Supplementary Note: Residue Swaps in a Minibinder Modelled Against a Weissella GNAT-Family N-Acetyltransferase

The binder covers a mixed surface of its target: a helix rich in acidic side chains that also offers an exposed aromatic ring, the edge of a β-strand, and neighbouring loops carrying further acidic groups. The target is a GNAT family N-acetyltransferase from Weissella, and the chain shown may be one domain of it. The binder is a 76-residue minibinder. The structures and the binding outcomes are all computed; no laboratory affinity measurement supports them.

Target sequence: MELYIRGAQPEDAQAIIDLLLKLQEESTTFEVIEHLDTVSPDQLANSLSEIQVSTDALMLVVVDEQDHLYGILTALPNQELTTEIGVAILNQVQGLGLGKALMETVLDWFFNFSSSQQLFLSVQVQNSRARHLYEKMNFKYIEDSNQKIVNAHGELVETIDMILEGK

Starting binder sequence: MEELLLLLRLLVESLGFKVEYIKIKEKGGYYYVYIRIEKDGDDVIIVIVIVYYDDDDDDDVIDKVIYKVYLRLKKI

Computed backbone of the complex, before any changes:
């Protein structure tokens, strides 16, 4: 299996929905996306078309040469000049440095191409590998950002928020 | 790296796109390729392709990058 990373395309819409459902099922660190099974592929494809020409949004997928999806990074505006990042990778392809490659890519995009002024993310407190990576990339913990969320398995988990400023 | 830049420019232009910018970075076993193109005279798209390489596959990596960029471009 040869994997690579590319920008998401409108034709990926159904595969992205399928990927998110699988991530929700297999991961204890993946946030529940309500009503994911009712998301219209056509509406997502339209959103992907808008993202393609956007200066403040990005979507990346980890794919094989047959366009099967194994991971995703979303970078979507959550308020003016701030873009929120979400990263999730299927268990079967963990340990290949894909998370680091995805984050390196979004940082390159942020500093060189985007109109965004800040990057924002949430990460589970117990996810020490991800937290260490983000700290090395100069993300800073937002004080008092701790909150509890429910994962796809009905478990309460604690997250913190981190921010990267510098534009 | 100069050879890959030239080949990517030729590929993108041969498919009818106007190239504004090509940036290539090699880091941590990956090639990071960013190509800014103009589509339909109004829209600018950033084509992004990241390809893993093995130290033993140097010539093979150039072909892999070119092919994967082509796959992305043909969907635009």
């Amino acid at each position: 299996m040869e994997l690579y990373i590319r920008g998401a395309q409108p034709e990926d819409a159904q595969a992205i929905i399928d990927l998110l459902l699988k991530l929700q099922e297999e991961s204890t660190t993946f946030e529940v996306i309500e009503h994911l099974d009712t998301v219209s592929p056509d509406q997502l494809a339209n959103s992907l078309s808008e993202i393609q020409v956007s200066t403040d949004a990005l979507m990346l997928v980890v794919v094989d040469e047959q366009d099967h999806l194994y991971g995703i990074l979303t970078a979507l505006p959550n308020q003016e000049l701030t873009t929120e990042i979400g990263v999730a990778i299927l268990n079967q392809v963990q340990g290949l440095g894909l998370g680091k490659a995805l984050m390196e890519t979004v940082l390159d995009w942020f500093f060189n191409f985007s109109s965004s002024q800040q990057l924002f993310l949430s990460v589970q407190v117990q996810n020490s590998r991800a937290r260490h990576l983000y700290e090395k990339m100069n993300f800073k913990y937002i004080e008092d950002s701790n909150q509890k969320i429910v994962n796809a398995h009905g478990e309460l988990v604690e997250t913190i928020d981190m921010i990267l400023e510098g534009k | 790296m100069e050879e890959l830049l030239l080949l990517l420019r030729l590929l993108v232009e041969s498919l009818g796109f106007k190239v504004e910018y090509i940036k290539i970075k090699e880091k941590g076993g990956y090639y990071y390729v960013y190509i800014r193109i103009e589509k339909d005279g109004d829209d600018v798209i950033i084509v992004i392709v990241i390809v893993y390489y093995d130290d033993d596959d140097d010539d093979d990596v150039i072909d892999k990058v070119i092919y994967k960029v082509y796959l992305r471009l043909k969907k635009i």

In the starting model, three binder strands and the second binder helix make the contacts. On strand 1, K25 and K27 form salt bridges with target E104, K25 also reaches target D108, and Y21 lies against target F113. On strand 2, Y30 and Y32 contact target A101, while Y34 sits among target T105, D108 and F113 and hydrogen-bonds to D108. On strand 3, I48 and I50 pair backbone to backbone with target G7 and I5. On helix 2, K64 and K68 form salt bridges with target E2, K68 also with target E65, and K75 rests on target Q9. Each design below is compared with the best design so far.

1. Design 1 combines the swaps K23E and K25Q on strand 1. Predicted binding is far weaker, and neither swap is kept. Before, K25 bridges target E104 and D108, while K23 only grazes target N112. Afterwards the model has no reliable placement for the binder, so new contacts cannot be read. A likely reason is charge: the pair removes two positive groups and adds a negative one beside an acidic helix. The two effects are not separated.

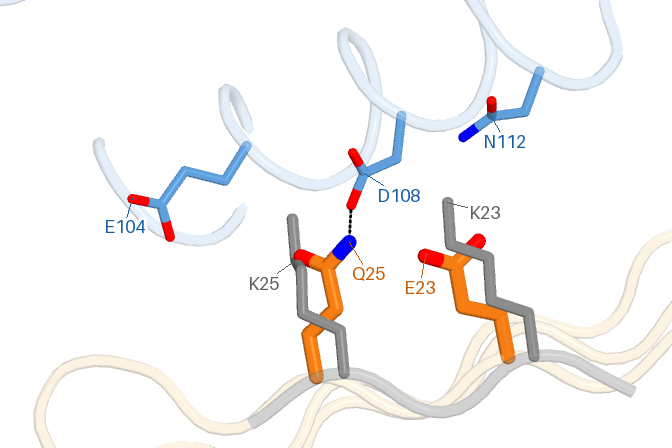
K23E and K25Q near target E104, D108 and N112; in this and later close-ups the old side chain is gray, the new one orange and the target's residues blue. Only one of the repeated predictions is pictured each time, with dashes for its possible hydrogen bonds; the text follows the consensus of the predictions, so the two can differ.

2. Design 2 makes the single swap Y34R in the middle of strand 2. It falls far behind in the prediction, so Y34 stays. The tyrosine touches target T105, D108 and F113 and hydrogen-bonds to D108; with arginine, the docked arrangement is no longer dependable. Arginine's positive charge should suit D108, so the loss of the aromatic ring may be what matters.

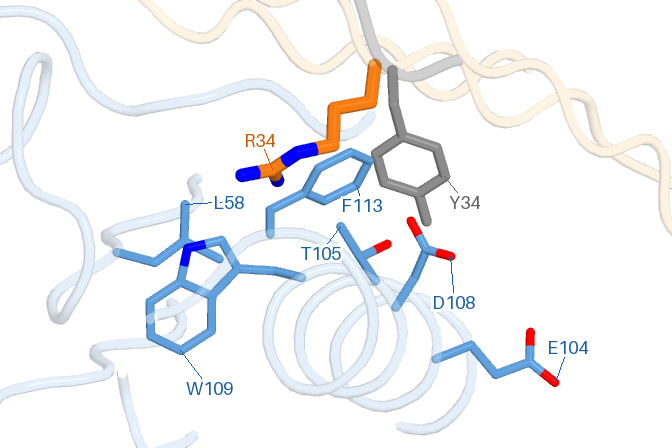
Y34R, with target L58, E104, T105, D108, W109 and F113.

3. Design 3 tests the same position with Y34S. By the score it is far inferior, and it is set aside. Serine keeps a hydroxyl but is much smaller than tyrosine and has no ring to fill the space by target T105 and F113. That lost bulk probably contributes, although the model again gives no trustworthy interface to inspect.

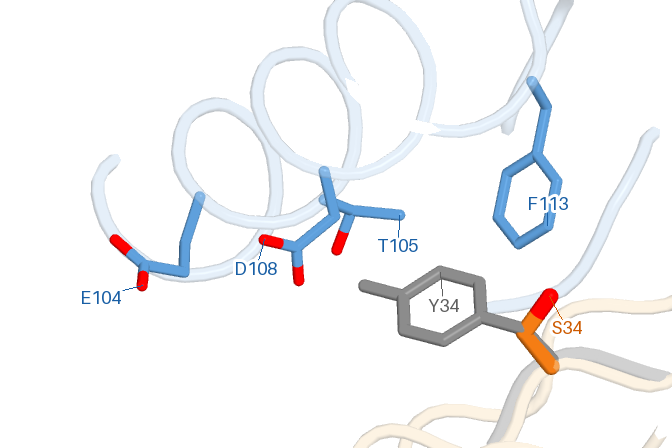
Y34S laid onto the earlier design's pose, with target E104, T105, D108 and F113.

4. Design 4 joins D43Y on strand 3 to K64Y on helix 2. The modelled interaction gets much weaker, and the best design so far is unchanged. D43 sits against target V53, and K64 forms a salt bridge with target E2; after the swaps, the binder's position cannot be modelled with confidence. Losing the positive charge opposite E2 may hurt, but the pair leaves open which swap does the damage.

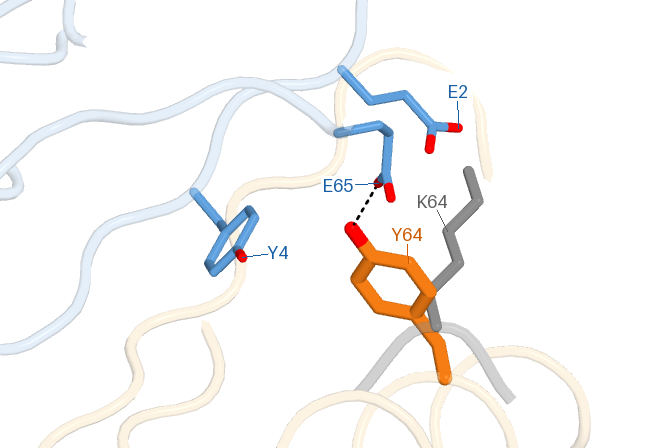
K64Y, with target E2, Y4 and E65.

5. Design 5 carries one swap, Y30W, on strand 2. It comes out ahead in the prediction and becomes the best design so far. Y30 touches target A101 and hydrogen-bonds to the backbone of target L96. W30 gives up that hydrogen bond but keeps A101 and adds target L98. The larger aromatic surface against these nonpolar residues plausibly outweighs the lost bond. Elsewhere, K68 loses its salt bridge with target E2, while R72 gains a hydrogen bond to target Q9 but now lies near the like-charged R6 of the target.

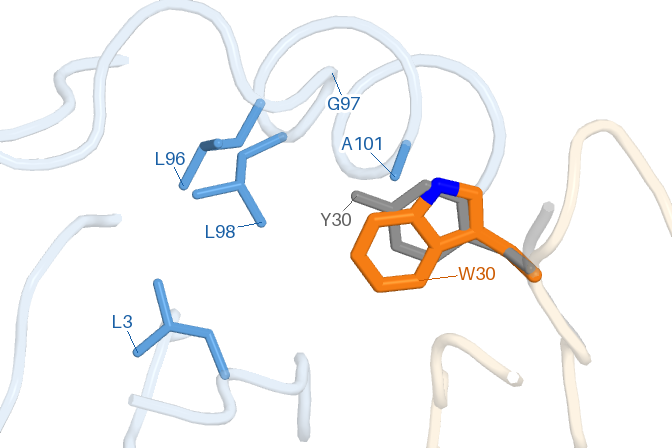
Y30W, with target L3, L96, G97, L98 and A101.

6. Design 6 pairs V44A on strand 3 with K68Y on helix 2. Predicted binding is stronger, and both swaps are carried forward. At position 44, valine and alanine alike only brush target Q52 and V53. At position 68, lysine contacts target Y4 and bridges target E65; tyrosine still contacts Y4, now lies against E65 as well, and replaces the salt bridge with a hydrogen bond. The visible change is thus at 68, where an aromatic ring that can also hydrogen-bond seems to fit, but the swaps are not tested apart.

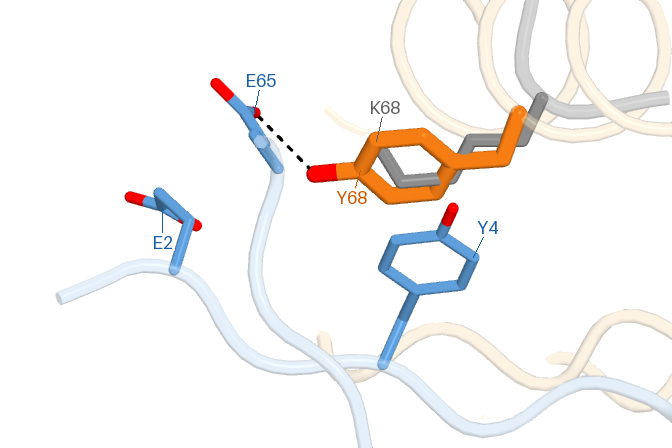
K68Y, with target E2, Y4 and E65.

7. Design 7 changes the last binder residue with I76L. The prediction is essentially level, so I76 remains. Isoleucine has no steady partner on the target, and leucine gains only a faint touch on target Q52. The two side chains are similar in size and both nonpolar, so little difference would be expected at this loose end.

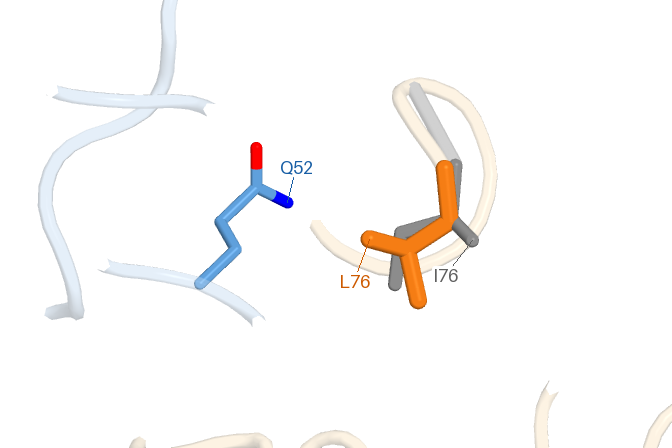
I76L, with target Q52.

8. Design 8 makes the swap L71K on helix 2. The score barely moves, and L71 is retained. Leucine only skims target Y4. Lysine forms a salt bridge with target D67 and hydrogen-bonds to the backbone of target E65, and nearby K64 settles against target E2. These gains look favourable on paper, yet they bring no predicted benefit, and the contacts do not show why.

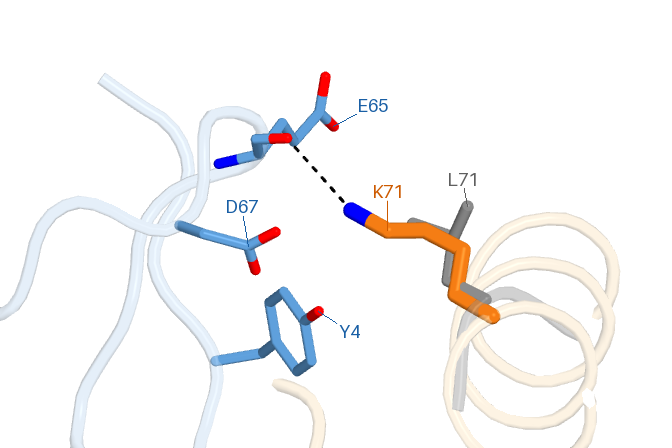
L71K, with target Y4, E65 and D67.

9. Design 9 consists of R72F, also on helix 2. It is superior by the score and becomes the best design so far. R72 lies against target R6 and Q9 and hydrogen-bonds to Q9, but its charge sits close to that of R6. F72 instead contacts target G7 and Q9, and a hydrogen bond to Q9 now comes from the binder's backbone. Relief from the like-charge contact is a reasonable explanation.

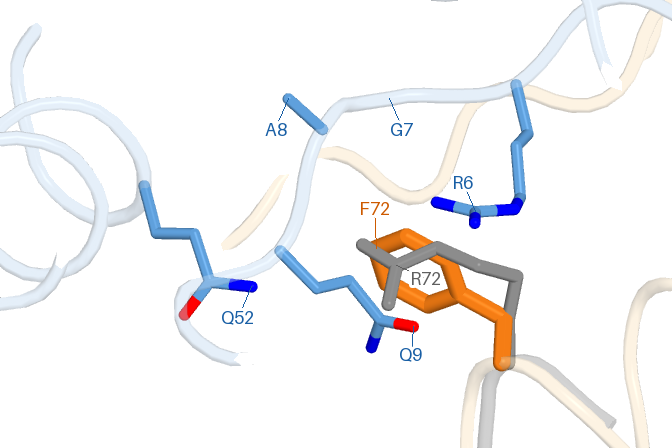
R72F, with target R6, G7, A8, Q9 and Q52.

10. Design 10 combines K23R on strand 1 with K75R on helix 2. Predicted binding holds steady, and neither swap is adopted. At position 23, a light touch on target N112 becomes a light touch on target F113. At position 75, lysine rests on target Q9 and bridges target D67; arginine keeps both, adds a hydrogen bond to Q9 and contact with target E11, but comes near target R6. Those gains may be offset by the like charge.

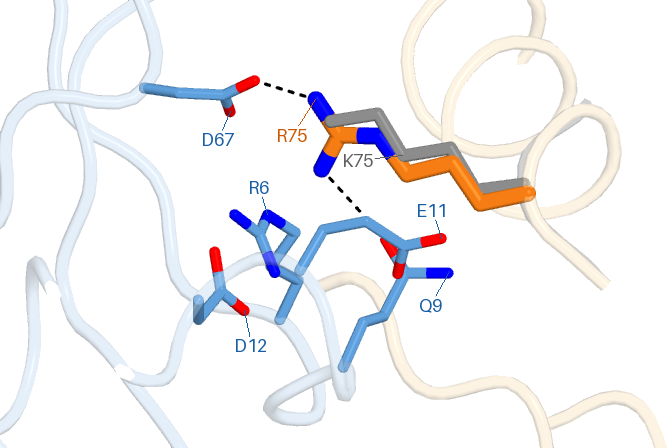
K75R, with target R6, Q9, E11, D12 and D67.

11. Design 11 brings together Y34L on strand 2 and D42Q in a loop. The modelled interaction gets weaker, and both swaps are dropped. Leucine still touches target D108 and F113 and adds target W109, but it loses T105 and the hydrogen bond to D108. Position 42 has no steady target contact in either form. Around them, K23 gains a salt bridge with D108, Y32 reaches T105, and R36 hydrogen-bonds to the backbone of F113, without making up the difference. Leucine's lack of a polar group is a likely factor, though D42Q is not tested alone.

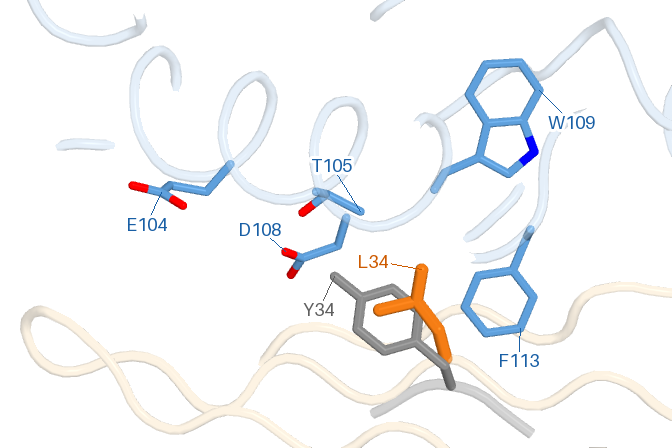
Y34L, with target E104, T105, D108, W109 and F113.

12. Design 12 replaces an aromatic residue on strand 1 with Y21L. The result is a near tie in the prediction, and Y21 stays. Both side chains lie against target F113. Leucine is nonpolar and still large enough to cover that ring, which may be all this position needs.

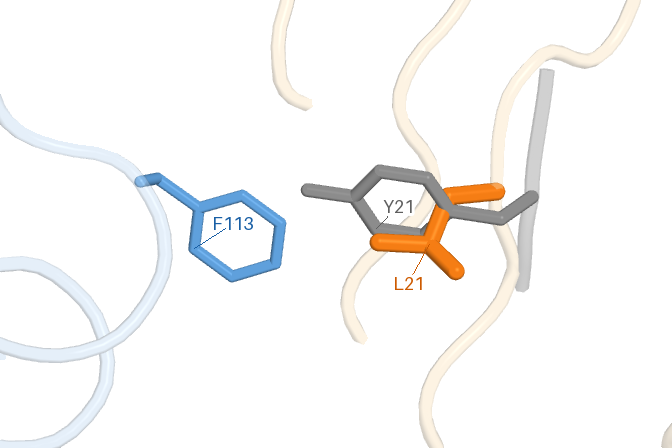
Y21L, with target F113.

13. Design 13 tests K23R by itself on strand 1. It brings no meaningful change in predicted binding, and K23 is kept. Lysine only grazes target N112, whereas arginine hydrogen-bonds to it. Both carry a positive charge, so the general character of the position is preserved, and the extra bond appears to add little.

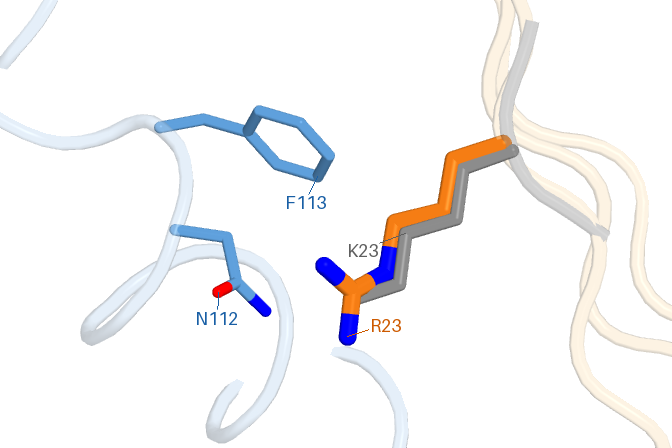
K23R, with target N112 and F113.

14. Design 14 repeats K23R and adds Y53F in a loop. It scores on a par with the best design so far, which is left as it is. Here R23 only brushes target N112, much as lysine does, and position 53 has no steady target contact before or after. With so little altered at the interface, a level result is unsurprising.

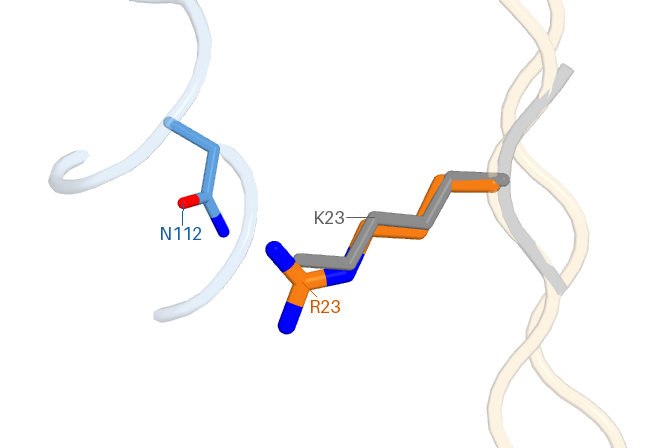
K23R, with target N112.

15. Design 15 makes the swap A44S on strand 3. The prediction is practically unchanged, and A44 stays. Alanine and serine both make only marginal contact with target Q52 and V53. The two are close in size, and serine's added hydroxyl finds no evident partner.

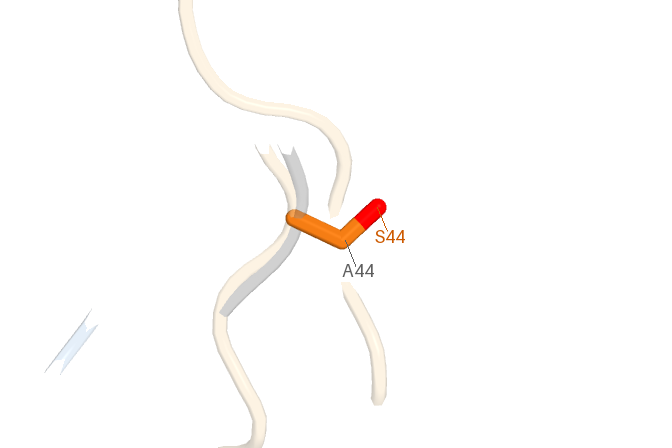
A44S on strand 3 of the binder, with no target residue close enough to be drawn.

The overall best is therefore the design reached with R72F, which carries Y30W, V44A, K68Y and R72F together. Its predicted binding is far stronger than that of the starting design, and its modelled interface is confident.

Final binder sequence: MEELLLLLRLLVESLGFKVEYIKIKEKGGWYYVYIRIEKDGDDAIIVIVIVYYDDDDDDDVIDKVIYYVYLFLKKI

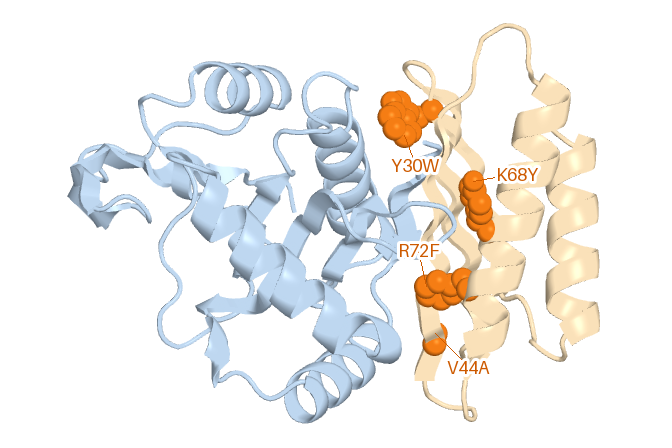
The whole final complex, with the target pale blue, the binder pale orange and the side chains that differ from the start shown as orange spheres.

What this target wants from a binder, as far as the predictions show, is an aromatic and positively charged face. Position 34 is the most clearly tested: tyrosine is favored beside T105, D108 and F113, while arginine and serine fare far worse and leucine, tested with D42Q, fares worse. Position 30 favors tryptophan over tyrosine against L98 and A101. Position 72 favors phenylalanine over arginine, a reason to avoid placing positive charge close to R6. Tyrosine at 68 looks well suited to Y4 and E65, though its gain came together with V44A. Lysines facing E104, D108 and E2 are worth keeping: removing them at 25 or 64 coincided with severe losses, but always alongside a second swap. Position 21 accepts tyrosine or leucine over F113, and position 23 accepts lysine or arginine. New polar contacts are no guarantee of gain, as L71K and K23R show, and swaps at the margins, such as I76L and A44S, change little.